# Editing a helical minibinder against FliL

The target, the flagellar protein FliL from Planctomycetota: MIDPYKTCCTIVLLAVLALSGCGGEEQVQLDDYLEELELDAPKESVTEVEIGSYRFSCAARHQNSSGRETEPVWVQVRFRLYAGAAHDDESAILAACERHRGMLDDAIITVFRKASIDELSDNRWAALRSKVIDTIRPLLGENRVRQIFFDDFQWEPI

The starting binder, 65 residues long: SAQYYLEQLKQALGMTRRSFRRKVREFLDYLREEIERLADDPEGREEYLQLQNAYRRLKERFFPD

The site lay along an acidic target helix, where L30, Y33, L34 and L37 offered a nonpolar face. It continued through the A41–E44 loop to strand residues E48, Y82, F150 and D151, with the N123–W125 loop alongside. Binder helices 1 and 3 rested on the target helix, while the end of helix 1 and the start of helix 2 met the strands.

All structures and binding effects here were computed, and none was observed experimentally. Each design was made from, and compared with, the best one so far, called the reference.

## 1. L13->I

Binder L13, near the end of helix 1, rested against target L37 and D40. Its replacement by isoleucine was predicted to be deleterious. No reliable pose emerged, so the cause was uncertain, though the differently branched side chain may have fitted poorly.

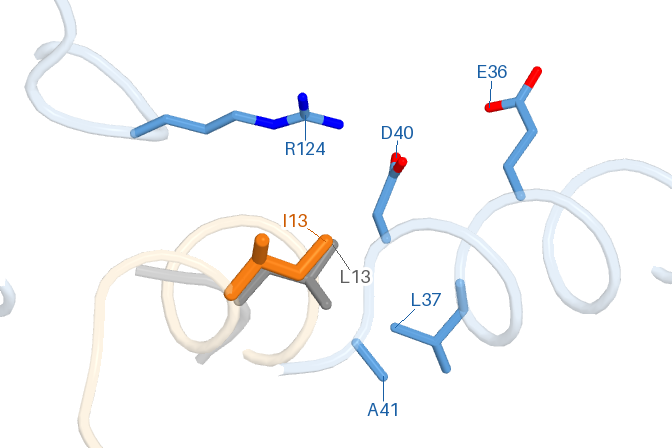
L13->I near target L37, D40 and A41, with the old side chain gray, the new one orange and target residues blue. These views use one predicted model apiece and draw its polar contacts as dashes; some don't hold up in repeat predictions, and the text doesn't count them.

## 2. K10->E + T16->K + R17->I + S19->H

Binder K10 only grazed the target, but T16 and S19 hydrogen-bonded to target D151. Binder R17 formed a salt bridge with target E48 and bonded to the backbone of K43 and V46. The combination was predicted to be harmful and could not be placed with confidence. Disrupting this polar network was a plausible cause, although no single edit could be blamed.

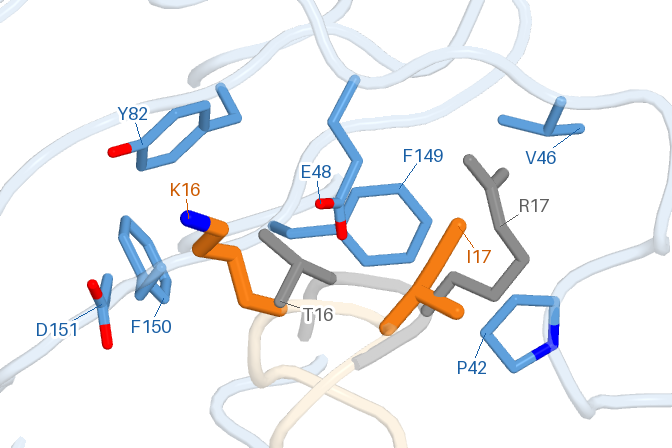
R17->I and T16->K near target P42, E48, Y82 and D151.

## 3. R17->I + F20->W + E43->N + A54->T

Besides R17, these edits replaced binder F20, which lay on target L37, A41 and P42, and A54, which touched target L30. Binder E43 had no steady partner. The set was predicted to be strongly deleterious, with no dependable pose. Crowding at positions 20 and 54 may have compounded the loss of arginine's polar bonds.

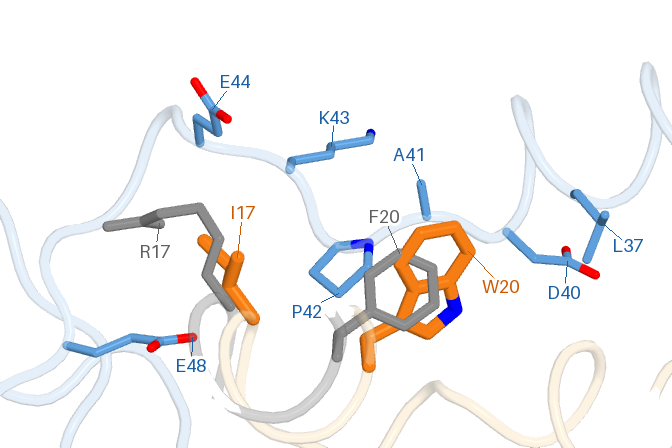
R17->I and F20->W near target L37, A41, P42 and E48.

## 4. K10->R

Binder K10, in helix 1, brushed target Y33, E36, N123 and R124. Although it kept the charge, the edit was predicted to be harmful. The binding mode became uncertain, and lysine's faint contacts did not explain why.

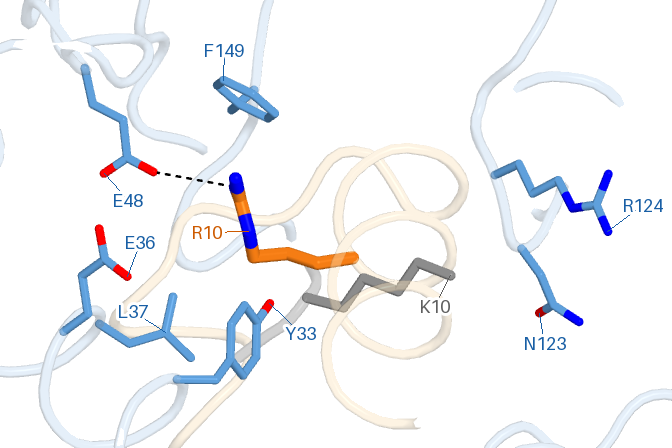
K10->R near target Y33, E36, N123 and R124.

## 5. L6->M + Q11->R + R17->Y + F62->Y

Binder L6 touched target L30 and Y33, Q11 lay on W125, and F62 on A41. Binder R17 spanned the target's P42–E44 loop and E48. Together the edits were predicted to be beneficial, and this design became the reference.

The pose shifted. Binder M6 packed on target Y33 and hydrogen-bonded to it through the backbone, R11 met N123, and Y62 only skimmed E38 and A41. Binder Y17 lay along target P42, K43 and E44, giving up the salt bridge but keeping the backbone bond to E48. Elsewhere, binder L13 reached target A41 and R61 paired with E38. The new seating may have outweighed the lost bridge, but the edits' shares could not be separated.

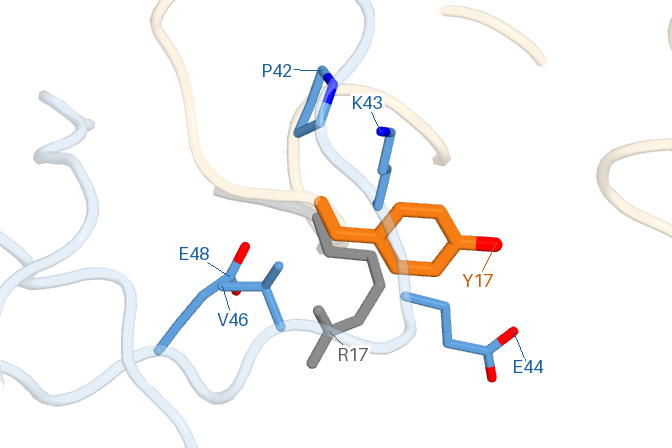
R17->Y near target P42, K43, E44 and E48.

## 6. A2->L

Binder A2, at the start of helix 1, made no lasting target contact. Leucine there was predicted to be helpful and was carried forward. It had no steady partner either, but binder M6 now touched target L30. The effect was probably indirect, perhaps through leucine settling the start of the helix.

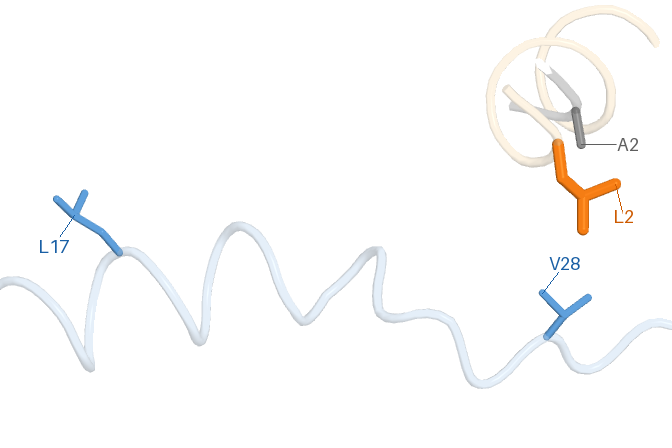
A2->L with target L17 and V28.

## 7. K10->R

In the current reference, binder K10 formed a salt bridge with target E36. This time arginine was predicted to be strongly harmful, again leaving no trustworthy pose. Its cost in both backgrounds suggested that charge alone was insufficient, and that the broad guanidinium group fitted less well than lysine's compact amine.

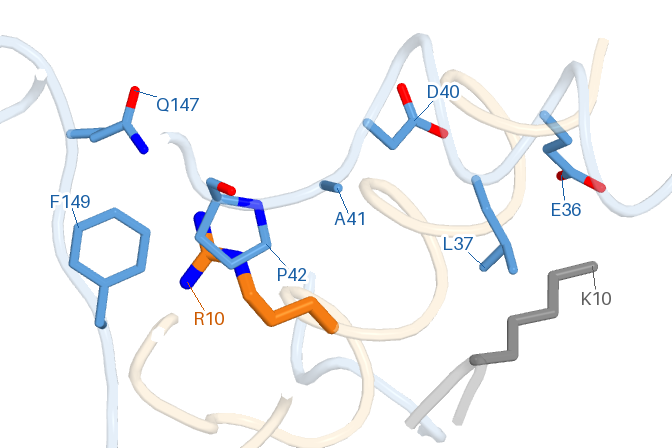
K10->R, with the variant laid onto the earlier design's pose, near target E36, L37 and D40.

## 8. E47->Q

Binder E47, in helix 3, sat close to the like charge of target E26. The edit was predicted to be neutral, and the reference stayed. Glutamine removed that pairing but found no steady partner, so any repulsion at this edge was probably weak.

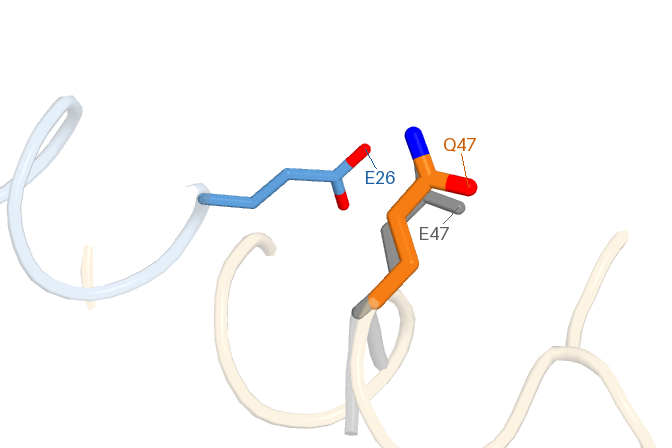
E47->Q beside target E26.

## 9. Y17->T

Binder Y17 covered target P42, K43 and E44, with its backbone bonded to E48. Threonine was predicted to be deleterious. It kept the backbone bond and added a side-chain hydrogen bond to E48, but no longer covered the loop. The pose moved, and binder F20 lost target A41 and P42. Packing on this loop appeared to matter more than the added bond.

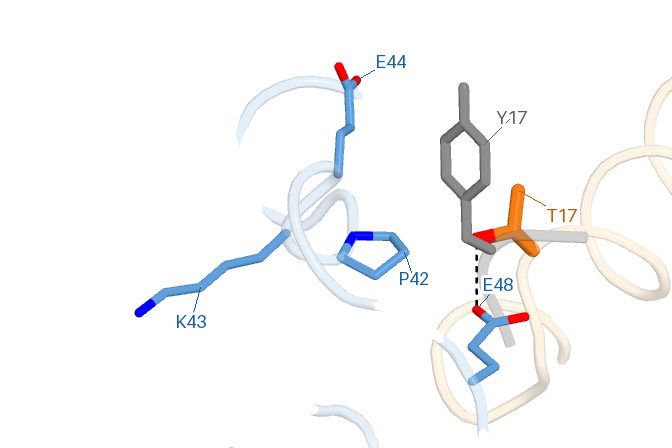
Y17->T near target P42, K43, E44 and E48.

## 10. L2->F

Binder L2 had no steady contact with the target. Exchanging it for phenylalanine was predicted to be harmful. The ring reached target L30 in a shifted pose, while binder M6 lost L30 and its backbone bond to Y33. Binder R57 traded its salt bridge with target D31 for a bond to that residue's backbone and packing on E35. The ring apparently won its contact by displacing more useful ones.

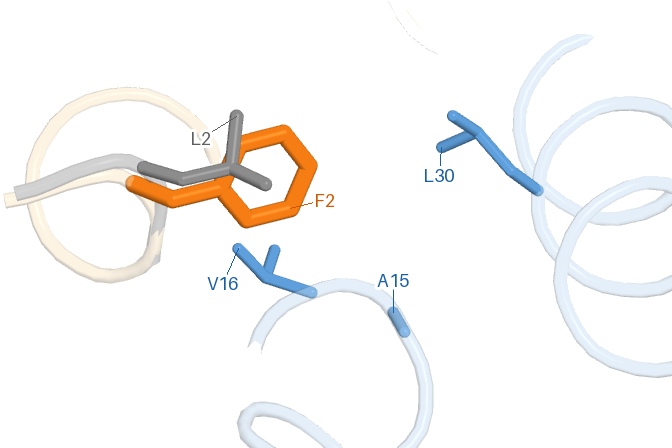
L2->F, with the old binder laid onto the new pose, near target A15, V16 and L30.

## 11. R57->M

Binder R57, in helix 3, lay across target L34 and formed salt bridges with D31 and E38. Methionine was predicted to be deleterious. It preserved the L34 packing but could not pair with the acids, and binder R61 lost its packing on E38. A new bridge from binder R18 to target D151 did not compensate, suggesting that position 57 needed its charge.

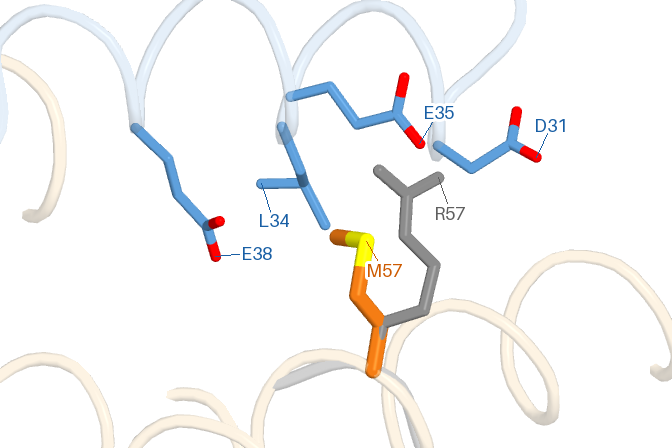
R57->M, with the old binder laid onto the new pose, near target D31, L34 and E38.

## 12. L13->Y

By now binder L13 touched target L37, D40, A41 and R124. The edit to tyrosine was predicted to be harmful. Tyrosine kept the same partners, and binder L58 and Y62 gained contact with target L37. The contacts thus offered no explanation, although a ring may have been too bulky here.

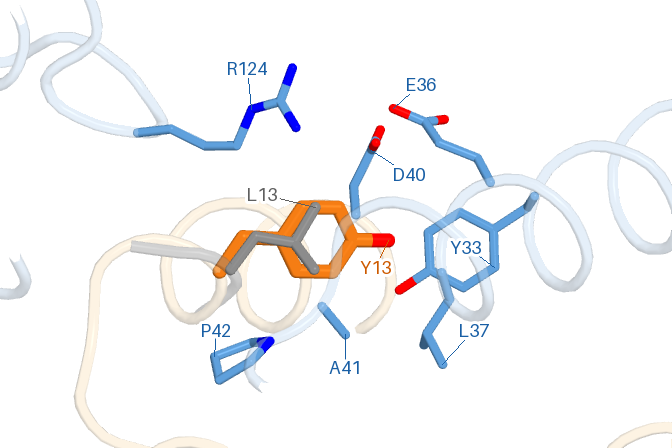
L13->Y among target L37, D40, A41 and R124.

## 13. E7->D

Binder E7, in helix 1, hydrogen-bonded to target N123. Shortening it was predicted to be harmless, with no gain to carry forward. Aspartate made no lasting contact, which implied that the bond had contributed little.

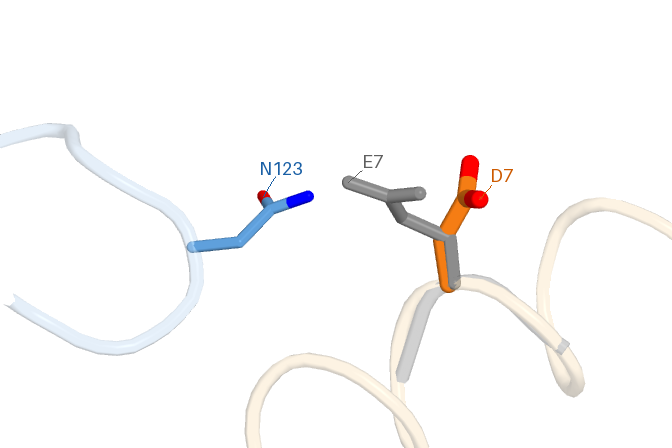
E7->D beside target N123.

## 14. L13->T

Binder L13 still sat among target L37, D40, A41 and R124. Threonine was predicted to be beneficial, giving a new reference. It touched only D40 and A41, while binder Q50 gained packing on target E26. Since isoleucine and tyrosine had both fared worse than leucine, small size and polarity together may have suited this charged neighborhood. Branching alone could not explain it, because isoleucine branches as threonine does.

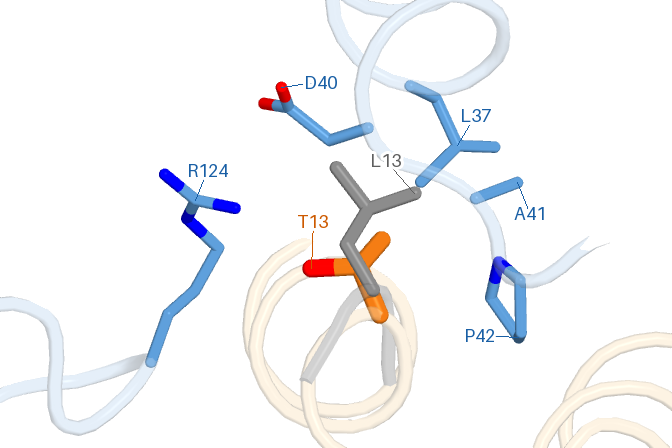
L13->T near target L37, D40, A41 and R124.

## 15. T13->W + M15->N + Y17->R + R18->Y

Binder T13 touched target D40 and A41, M15 rested on W125, Y17 covered the P42–E44 loop, and R18 grazed E48. Changing all four was predicted to be severely deleterious, and no convincing pose remained. Bulk at position 13 and lost nonpolar packing on W125 were plausible causes, but neither was isolated.

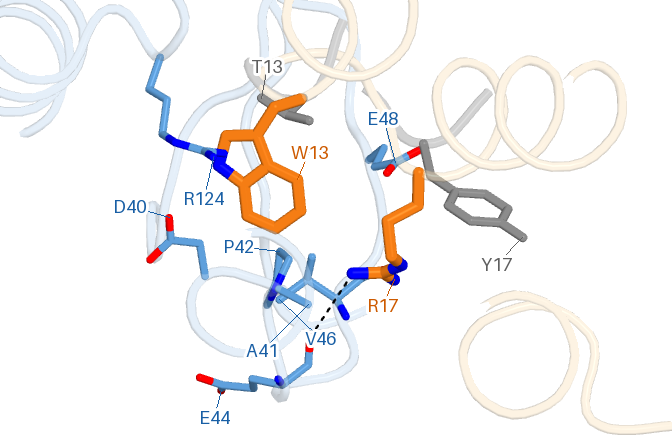
T13->W and Y17->R near target D40, A41, P42 and E48.

## 16. A54->E

Binder A54, in helix 3, sat against target L30. Glutamate there was predicted to be harmful. It packed on L34 but brought its charge close to target D31, and the pose shifted. The salt bridges from binder K10 to target E36 and from R57 to D31 were lost, as was Q50's packing on E26. New contacts from binder E7, F27 and Y62 did not make up for them. Repulsion and added bulk probably unseated the helix.

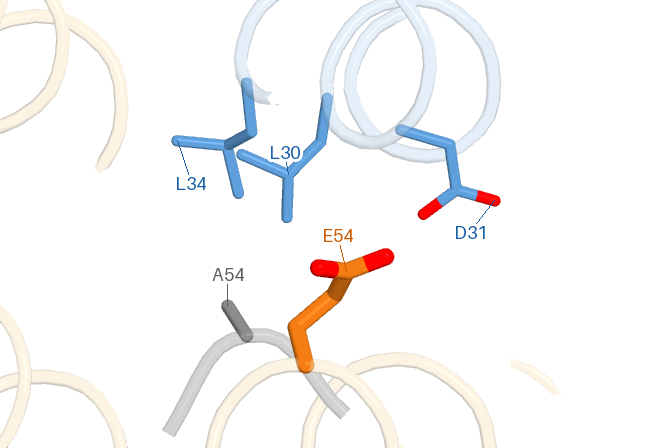
A54->E near target L30, D31 and L34.

## What this target wants from a binder

The best design overall was design 14: SLQYYMEQLKRATGMTYRSFRRKVREFLDYLREEIERLADDPEGREEYLQLQNAYRRLKERYFPD

It carried A2->L + L6->M + Q11->R + L13->T + R17->Y + F62->Y. Its interface was modelled with confidence, and it was predicted to be a large improvement on the start.

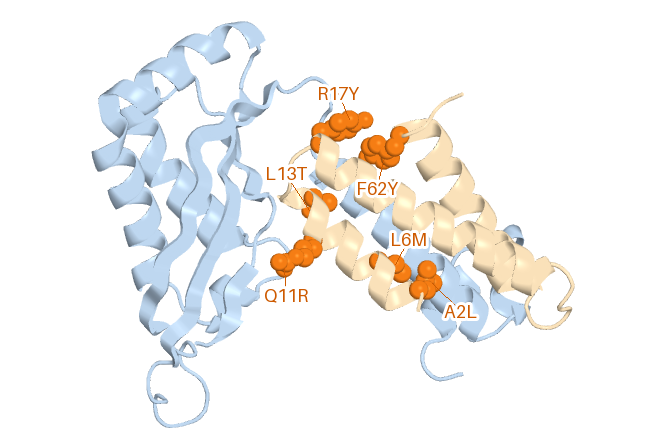
The final complex, with the target pale blue, the binder pale orange and side chains that differ from the start as orange spheres.

The predictions favored nonpolar cover for the target's L30, Y33, L34 and L37, supplied by binder M6, L9, F20, A54 and L58. They favored positive charge facing the acids on that helix, with binder K10 at E36, R57 at D31 and R61 at E38. Position 10 did better with lysine than arginine, and position 57 with arginine than methionine.

Near the target's A41–E44 loop, the models preferred a small polar residue at binder position 13 and a side chain large enough to cover the loop at 17. Binder G14 bonded to the backbone of target F150, T16 and S19 to D151, and R11 and M15 lay on W125, though none of these was tested alone. Leucine helped at position 2, apparently indirectly, while positions 7 and 47 tolerated conservative edits.

The predictions argued against rings at binder positions 2 and 13, isoleucine at 13, threonine at 17, and an acid at 54 beside target D31. A new contact was a poor bargain when it disturbed the packing and salt bridges already in place.